The target was a bacterial nuclear transport factor 2 family protein.

Target sequence: MDDREQKLATLRAILEGFNAHDVDAILRHFSRDCVFESPRGPEPCGRRFEGIEEVHRGLSARFETIPDVRYDSHGDFVDGDRAVSEWTIRGTTTDGAAIEVRGCDIWTFAPDGRVAVKNSFWKIRDE

Starting minibinder sequence: GKLPDFRYLVDVIVPGRFISYRIDVNSTEELLEELKKRANSEEKRIAYEAVKKAVEKNPDLDSEDLGNIVESVEVDGKKIKVYIRKKRIKR

All structures were modelled, so every effect on binding is a prediction rather than a measurement.

The first mutant carried the binder swaps Ile13→Leu, Phe18→Trp, Lys81→Arg and Tyr83→Phe, and its predicted affinity fell below that of the starting design, the initial baseline. Originally, Ile13 lay against target Ala61, Phe18 against target Phe49 and Ala61, and Tyr83 against target Arg57, while Lys81 formed a salt bridge with target Glu64. Each swap was conservative, yet together they left no reliable bound model.

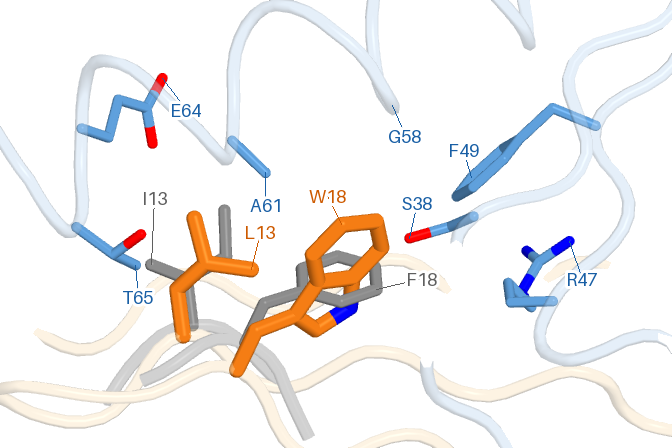
Phe18→Trp and Ile13→Leu, with old side chains gray, new ones orange, and target residues, including Phe49 and Ala61, blue. The close-ups each come from a single predicted structure, whose polar contacts are dashed; the discussion ignores those that don't recur across predictions.

As far as predicted binding went, Phe18→Trp with Tyr83→His was strongly detrimental. The mutant could not be placed with confidence. Tryptophan may have been too bulky for target Phe49 and Ala61, or histidine may have offered target Arg57 too little surface.

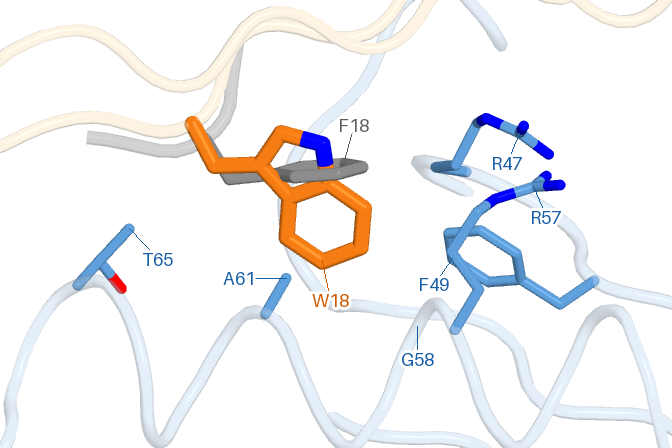
Phe18→Trp beside target Phe49, Gly58 and Ala61.

Ile13→Ala with Tyr21→Arg was evaluated next and was predicted to bind much more weakly than the baseline. No dependable complex emerged. Binder Tyr21 had only grazed target Pro42, so lost hydrophobic cover over target Ala61 was one plausible cause, and a disturbed binder sheet another.

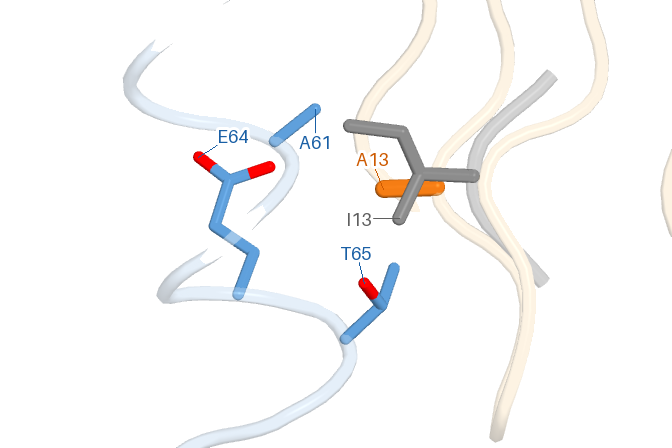
Ile13→Ala beside target Ala61, Glu64 and Thr65.

Phe18→Met with Glu56→Ala made the design bind far better in the prediction, and this mutant became the baseline. Met18 kept the contacts with target Phe49 and Ala61, where a flexible hydrophobic chain may have fitted better than a rigid ring. Binder Ser20 gained contact with target Pro42 but lost its hydrogen bond to target Arg47. Position 56, in the binder's second helix, made no lasting target contact either way, though an indirect contribution could not be excluded.

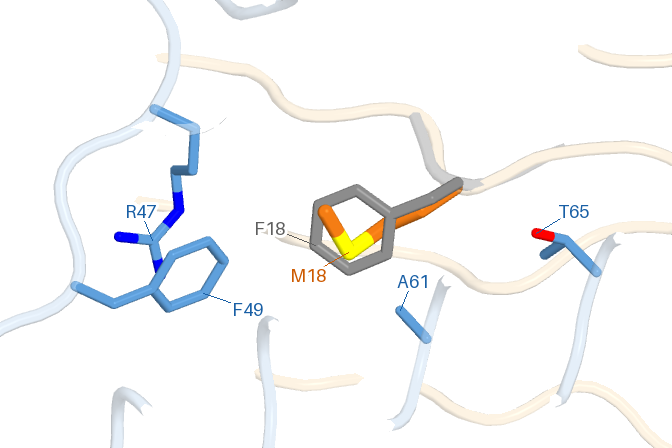
Phe18→Met beside target Phe49 and Ala61.

Tyr83→Val with Arg85→Ala gave what was predicted to be a worse binder. Both swaps shortened side chains on the binder's fourth strand. Val83 scarcely reached target Arg57, and Ala85 gave up a salt bridge to target Glu54. Packing of binder Ile13 on target Ala61 and binder Lys81 on target Glu64 also disappeared, suggesting a looser hold along the target's helix.

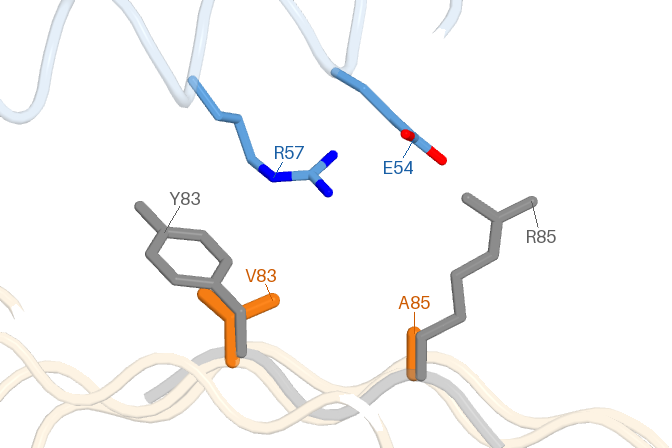
Tyr83→Val and Arg85→Ala beside target Glu54 and Arg57.

With Asp11→Asn and Arg85→Lys, predicted affinity diminished sharply, and the binding position became uncertain. Binder Asp11 had formed salt bridges with target Arg47 and Arg57, which neutral asparagine cannot do. Lysine kept the charge that had paired with target Glu54, making the lost acid the likelier cause, although neither swap was tested alone.

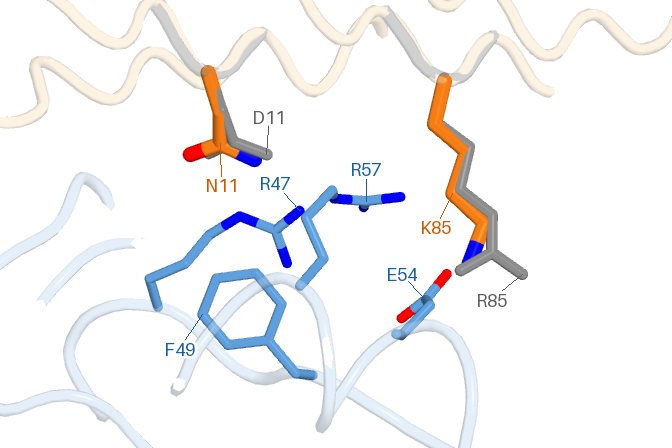
Asp11→Asn and Arg85→Lys overlaid on the baseline pose, with target Arg47, Glu54 and Arg57.

For modelled binding, the combination of Ile13→Val, Met18→Phe, Arg22→Leu and Tyr83→Leu was very harmful. It restored the ring at position 18, shrank the side chains that had met target Ala61 and Arg57, and removed the arginine that had paired with target Glu43. Without a trustworthy pose, these effects could not be separated.

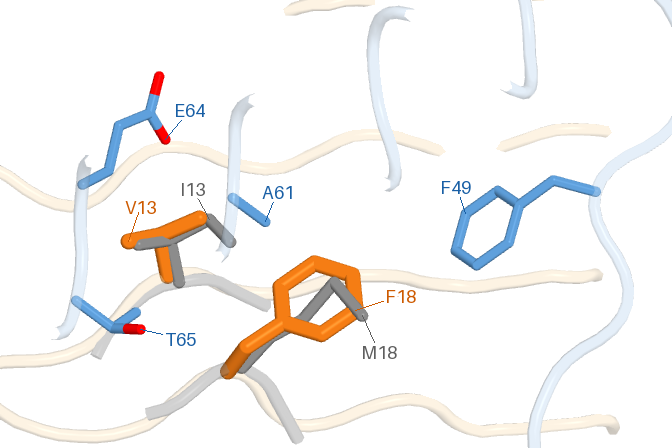
Met18→Phe and Ile13→Val beside target Phe49 and Ala61.

On evaluation, the mutant with Met18→Phe, Ser20→Ile, Leu35→Ile and Ala56→Glu was expected to bind far more weakly than the baseline. It undid both adopted swaps and found no convincing placement. Isoleucine may also have crowded the spot where binder Ser20 had met target Pro42 and Arg47. Binder Leu35 had made no persistent target contact.

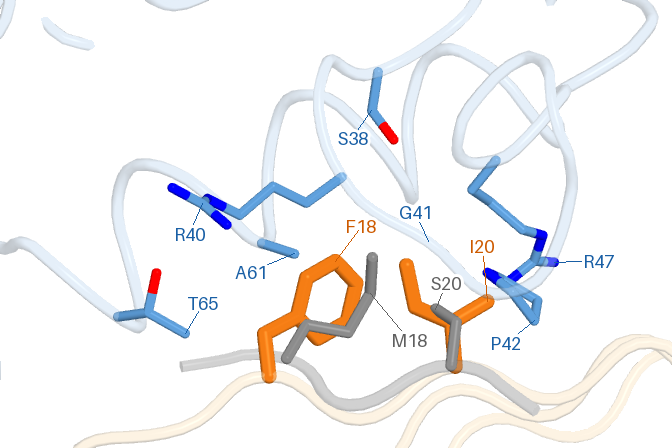
Met18→Phe and Ser20→Ile beside target Pro42, Arg47 and Ala61.

Tyr21→Lys with Tyr83→Gln made computed binding much worse and left the complex poorly defined. Tyrosine offers a broad face for an arginine to lie on, which glutamine may not have supplied for target Arg57. Binder Tyr21 had only brushed target Pro42, but its loss could have mattered too.

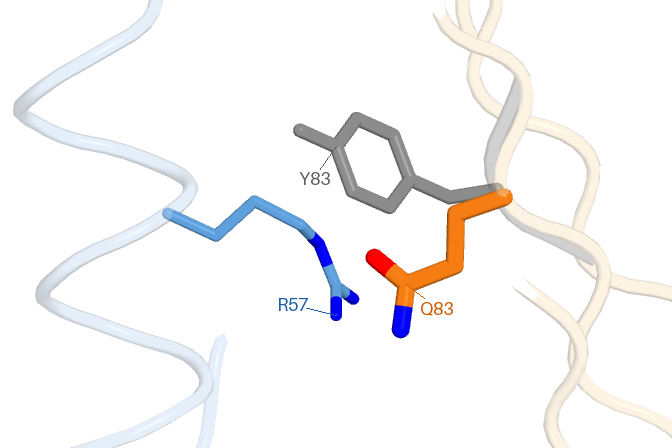
Tyr83→Gln overlaid on the baseline pose, with target Arg57.

Ile13→Ala with Arg17→Met was predicted to give a far poorer binder, with no reliable pose. Binder Arg17 had rested against target Arg40, so methionine should have eased a repulsion between like charges. Any such relief was apparently outweighed, perhaps by trimming Ile13 away from target Ala61.

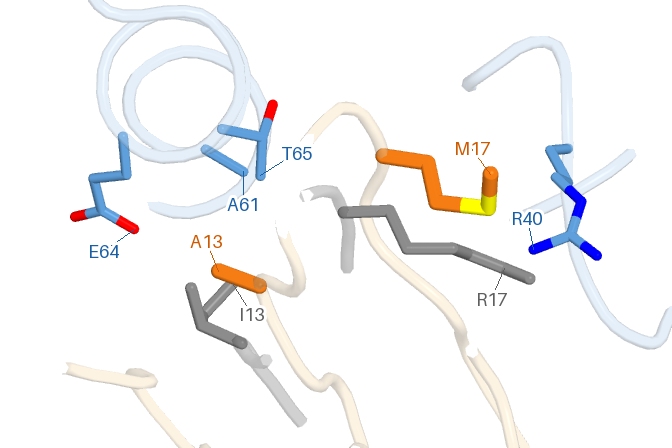
Arg17→Met and Ile13→Ala beside target Arg40 and Ala61.

With Leu9→Ile and Arg85→Ile, predicted affinity improved, and both swaps joined the baseline. Leu9 had made no stable target contact, whereas Ile9 leaned on target Arg47. Ile85 traded the salt bridge to target Glu54 for packing against the same residue. Isoleucine is β-branched and suits strands, so the pair may also have steadied the binder's sheet.

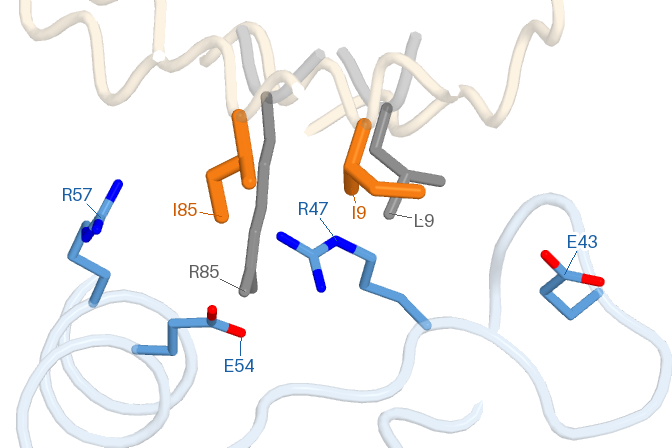
Arg85→Ile and Leu9→Ile beside target Arg47 and Glu54.

As far as predicted binding went, the set of Arg17→Glu, Arg22→Ala, Val70→Ser and Ser72→Thr was beneficial, and all four were carried forward. Glu17 turned the repulsion with target Arg40 into a salt bridge, a plausible but unisolated source of the gain. Ala22 still touched target Pro42 and Glu43, while binder Arg7 took over the salt bridge to that glutamate. Binder positions 70 and 72 stayed out of steady contact, and the binder's own Glu43 came near the like-charged target Asp95.

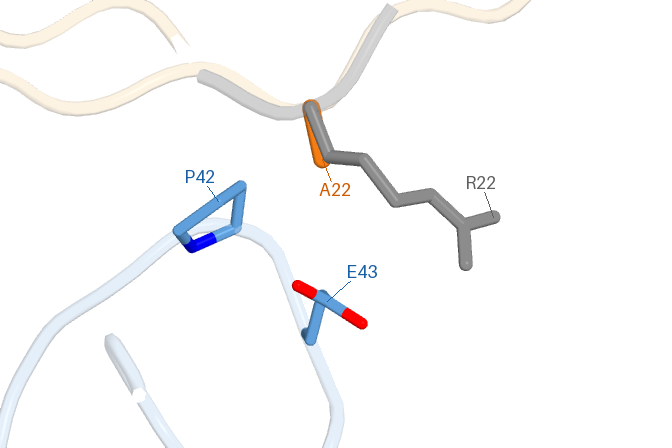
Arg22→Ala beside target Pro42 and Glu43.

Ile13→Phe with Gly16→Ala was evaluated and was predicted to bind much more weakly than the baseline. Phe13 reached target Glu64 as well as Ala61. Ala16 kept glycine's backbone hydrogen bond to target Thr94 and added contact with target Asp95. However, binder Met18 came away from target Phe49, suggesting that the extra bulk displaced a more useful contact.

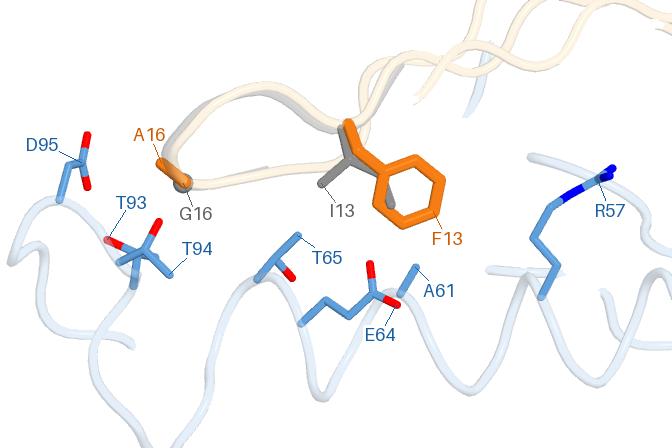
Gly16→Ala and Ile13→Phe beside target Ala61, Glu64, Thr94 and Asp95.

Together, Ile9→Arg, Glu17→Asp, Asn68→Phe and Tyr83→Phe made modelled binding worse. Arg9 gained a salt bridge to target Glu43 but set a positive charge against target Arg47. Asp17 still paired with target Arg40, and Phe83 still lay on target Arg57, while position 68 lost its faint contact with Arg57. Binder Met18 again left target Phe49, which, along with the repulsion, may explain the decline.

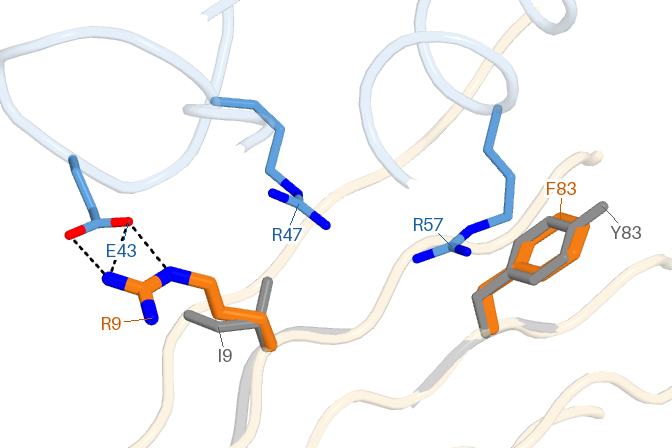
Ile9→Arg and Tyr83→Phe beside target Glu43, Arg47 and Arg57.

Gly16→Leu with Tyr21→Trp yielded a much worse binder by prediction, and no credible complex. Glycine permits backbone shapes that other residues resist, so leucine may have distorted the loop that bonded to target Thr94. The effect of a larger ring near target Pro42 remained unclear.

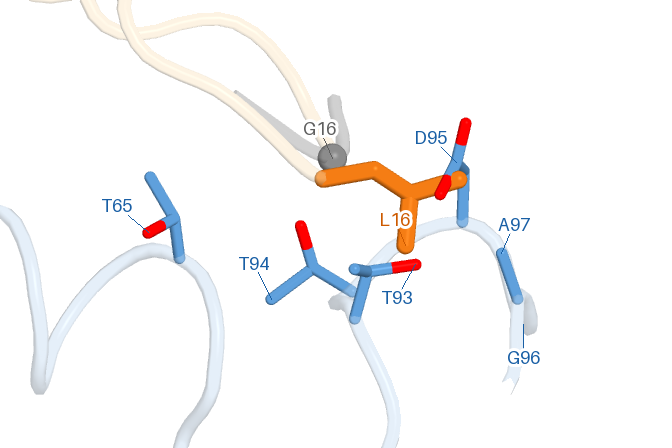
Gly16→Leu overlaid on the baseline pose, with target Thr93, Thr94 and Asp95.

After Tyr21→Leu and Ile85→Gly, predicted affinity dropped below the baseline. Leu21, like tyrosine, only skimmed target Pro42, but Gly85 had no side chain to offer target Glu54. Binder Ile13 gained contact with target Thr65, while binder Met18, Ser20 and Ala22 lost their packing on target Phe49, Pro42 and Glu43, respectively, as if the sheet had shifted.

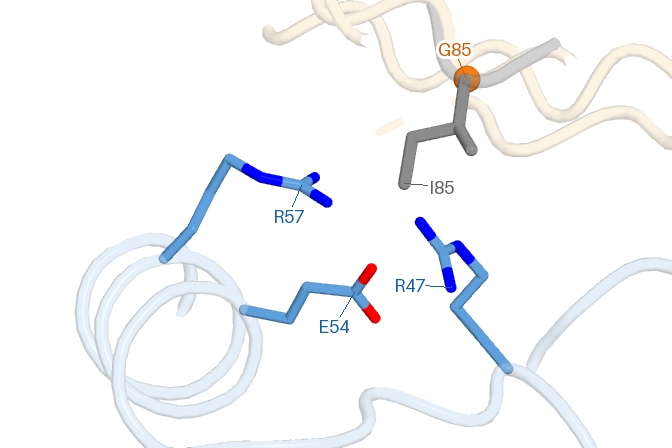
Ile85→Gly beside target Arg47, Glu54 and Arg57.

For computed binding, Arg7→Ala with Tyr83→Leu was strongly detrimental. Ala7 lost the salt bridge to target Glu43, which binder Ala22 could not replace. Leu83 still met target Arg57, so the missing charge pair was the more visible explanation, though losing the aromatic ring may have added to it.

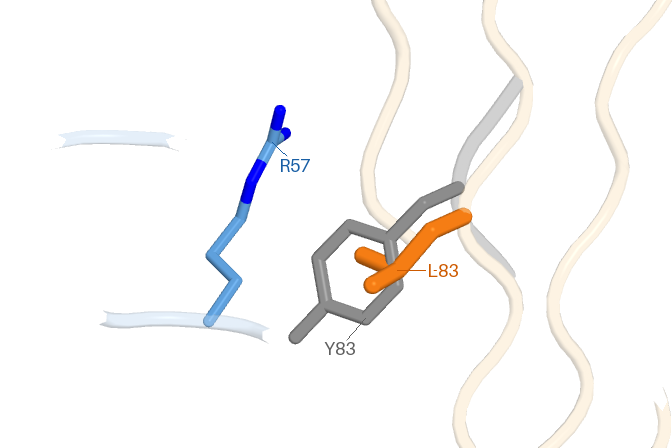
Tyr83→Leu beside target Arg57.

When evaluated, the mutant with Val14→Ile, Met18→Val, Ala22→Ile and Asn68→Tyr was predicted to bind far more weakly than the baseline. The shorter Val18 lost target Phe49 and only grazed target Ala61 and Thr65. Ile22 kept contact with target Pro42 and Glu43, and binder positions 14 and 68 remained marginal. Binder Arg7 lost its bridge to target Glu43 and binder Ile9 left target Arg47, possibly because of added bulk at position 22.

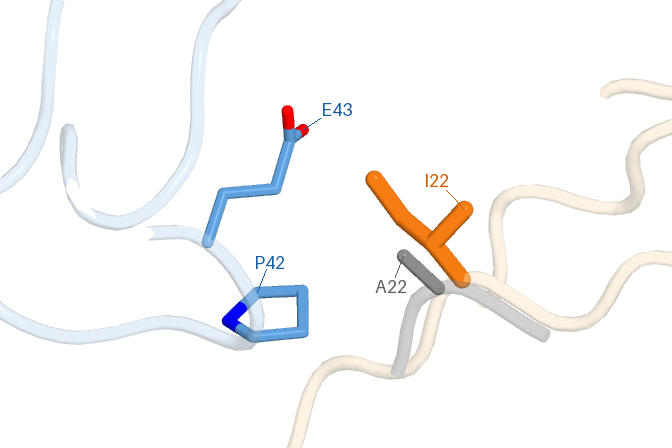
Ala22→Ile beside target Pro42 and Glu43.

Ile13→Lys with Gly16→Glu made predicted binding much worse, with no settled pose. Lysine put a charge where isoleucine had covered target Ala61. Glutamate may have strained the loop at target Thr94 or been repelled by target Asp95.

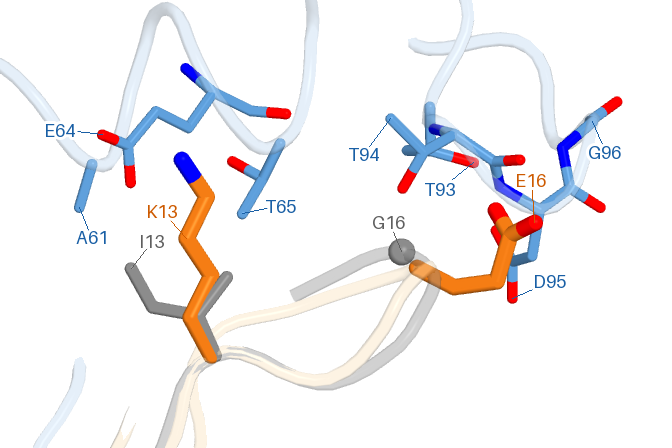
Gly16→Glu and Ile13→Lys overlaid on the baseline pose, with target Ala61, Thr94 and Asp95.

The best design overall carried Leu9→Ile, Arg17→Glu, Phe18→Met, Arg22→Ala, Glu56→Ala, Val70→Ser, Ser72→Thr and Arg85→Ile. It was predicted to bind far better than the start, through a confidently modelled interface.

Final sequence: GKLPDFRYIVDVIVPGEMISYAIDVNSTEELLEELKKRANSEEKRIAYEAVKKAVAKNPDLDSEDLGNISETVEVDGKKIKVYIIKKRIKR

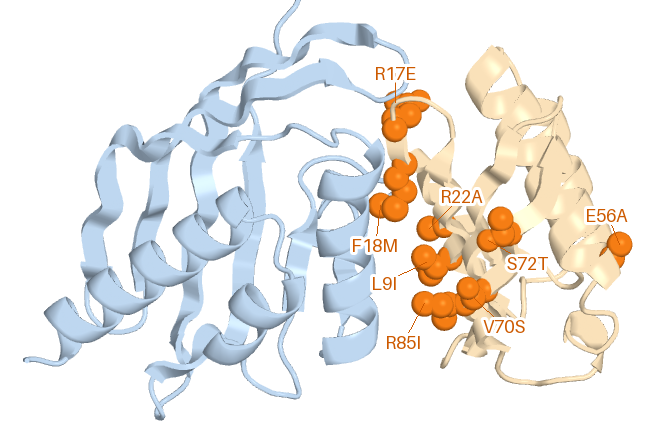
The final complex, with the target pale blue, the binder pale orange, and side chains that differ from the start as orange spheres.

The predictions favored a binder sheet with medium-sized hydrophobic side chains at its center: Met18 on target Phe49 and Ala61, and Ile13 on target Ala61. Around these they favored complementary charges, with binder Arg7, Asp11, Glu17 and Lys81 facing target Glu43, Arg47, Arg40 and Glu64, respectively. Charged target residues also served as packing surfaces, Arg47 for binder Ile9, Arg57 for the ring of binder Tyr83, and Glu54 for binder Ile85. Small binder residues suited the target's loops, with Ser20 and Ala22 against target Pro42 and Gly16 bonded to target Thr94.

The changes to avoid, all judged in combination with other swaps, were rings or valine at binder position 18, replacements for Ile13, Gly16, Tyr21 or Tyr83, alanine or glycine at 85, loss of charge at 7 or 11, and positive side chains beside target Arg40 or Arg47.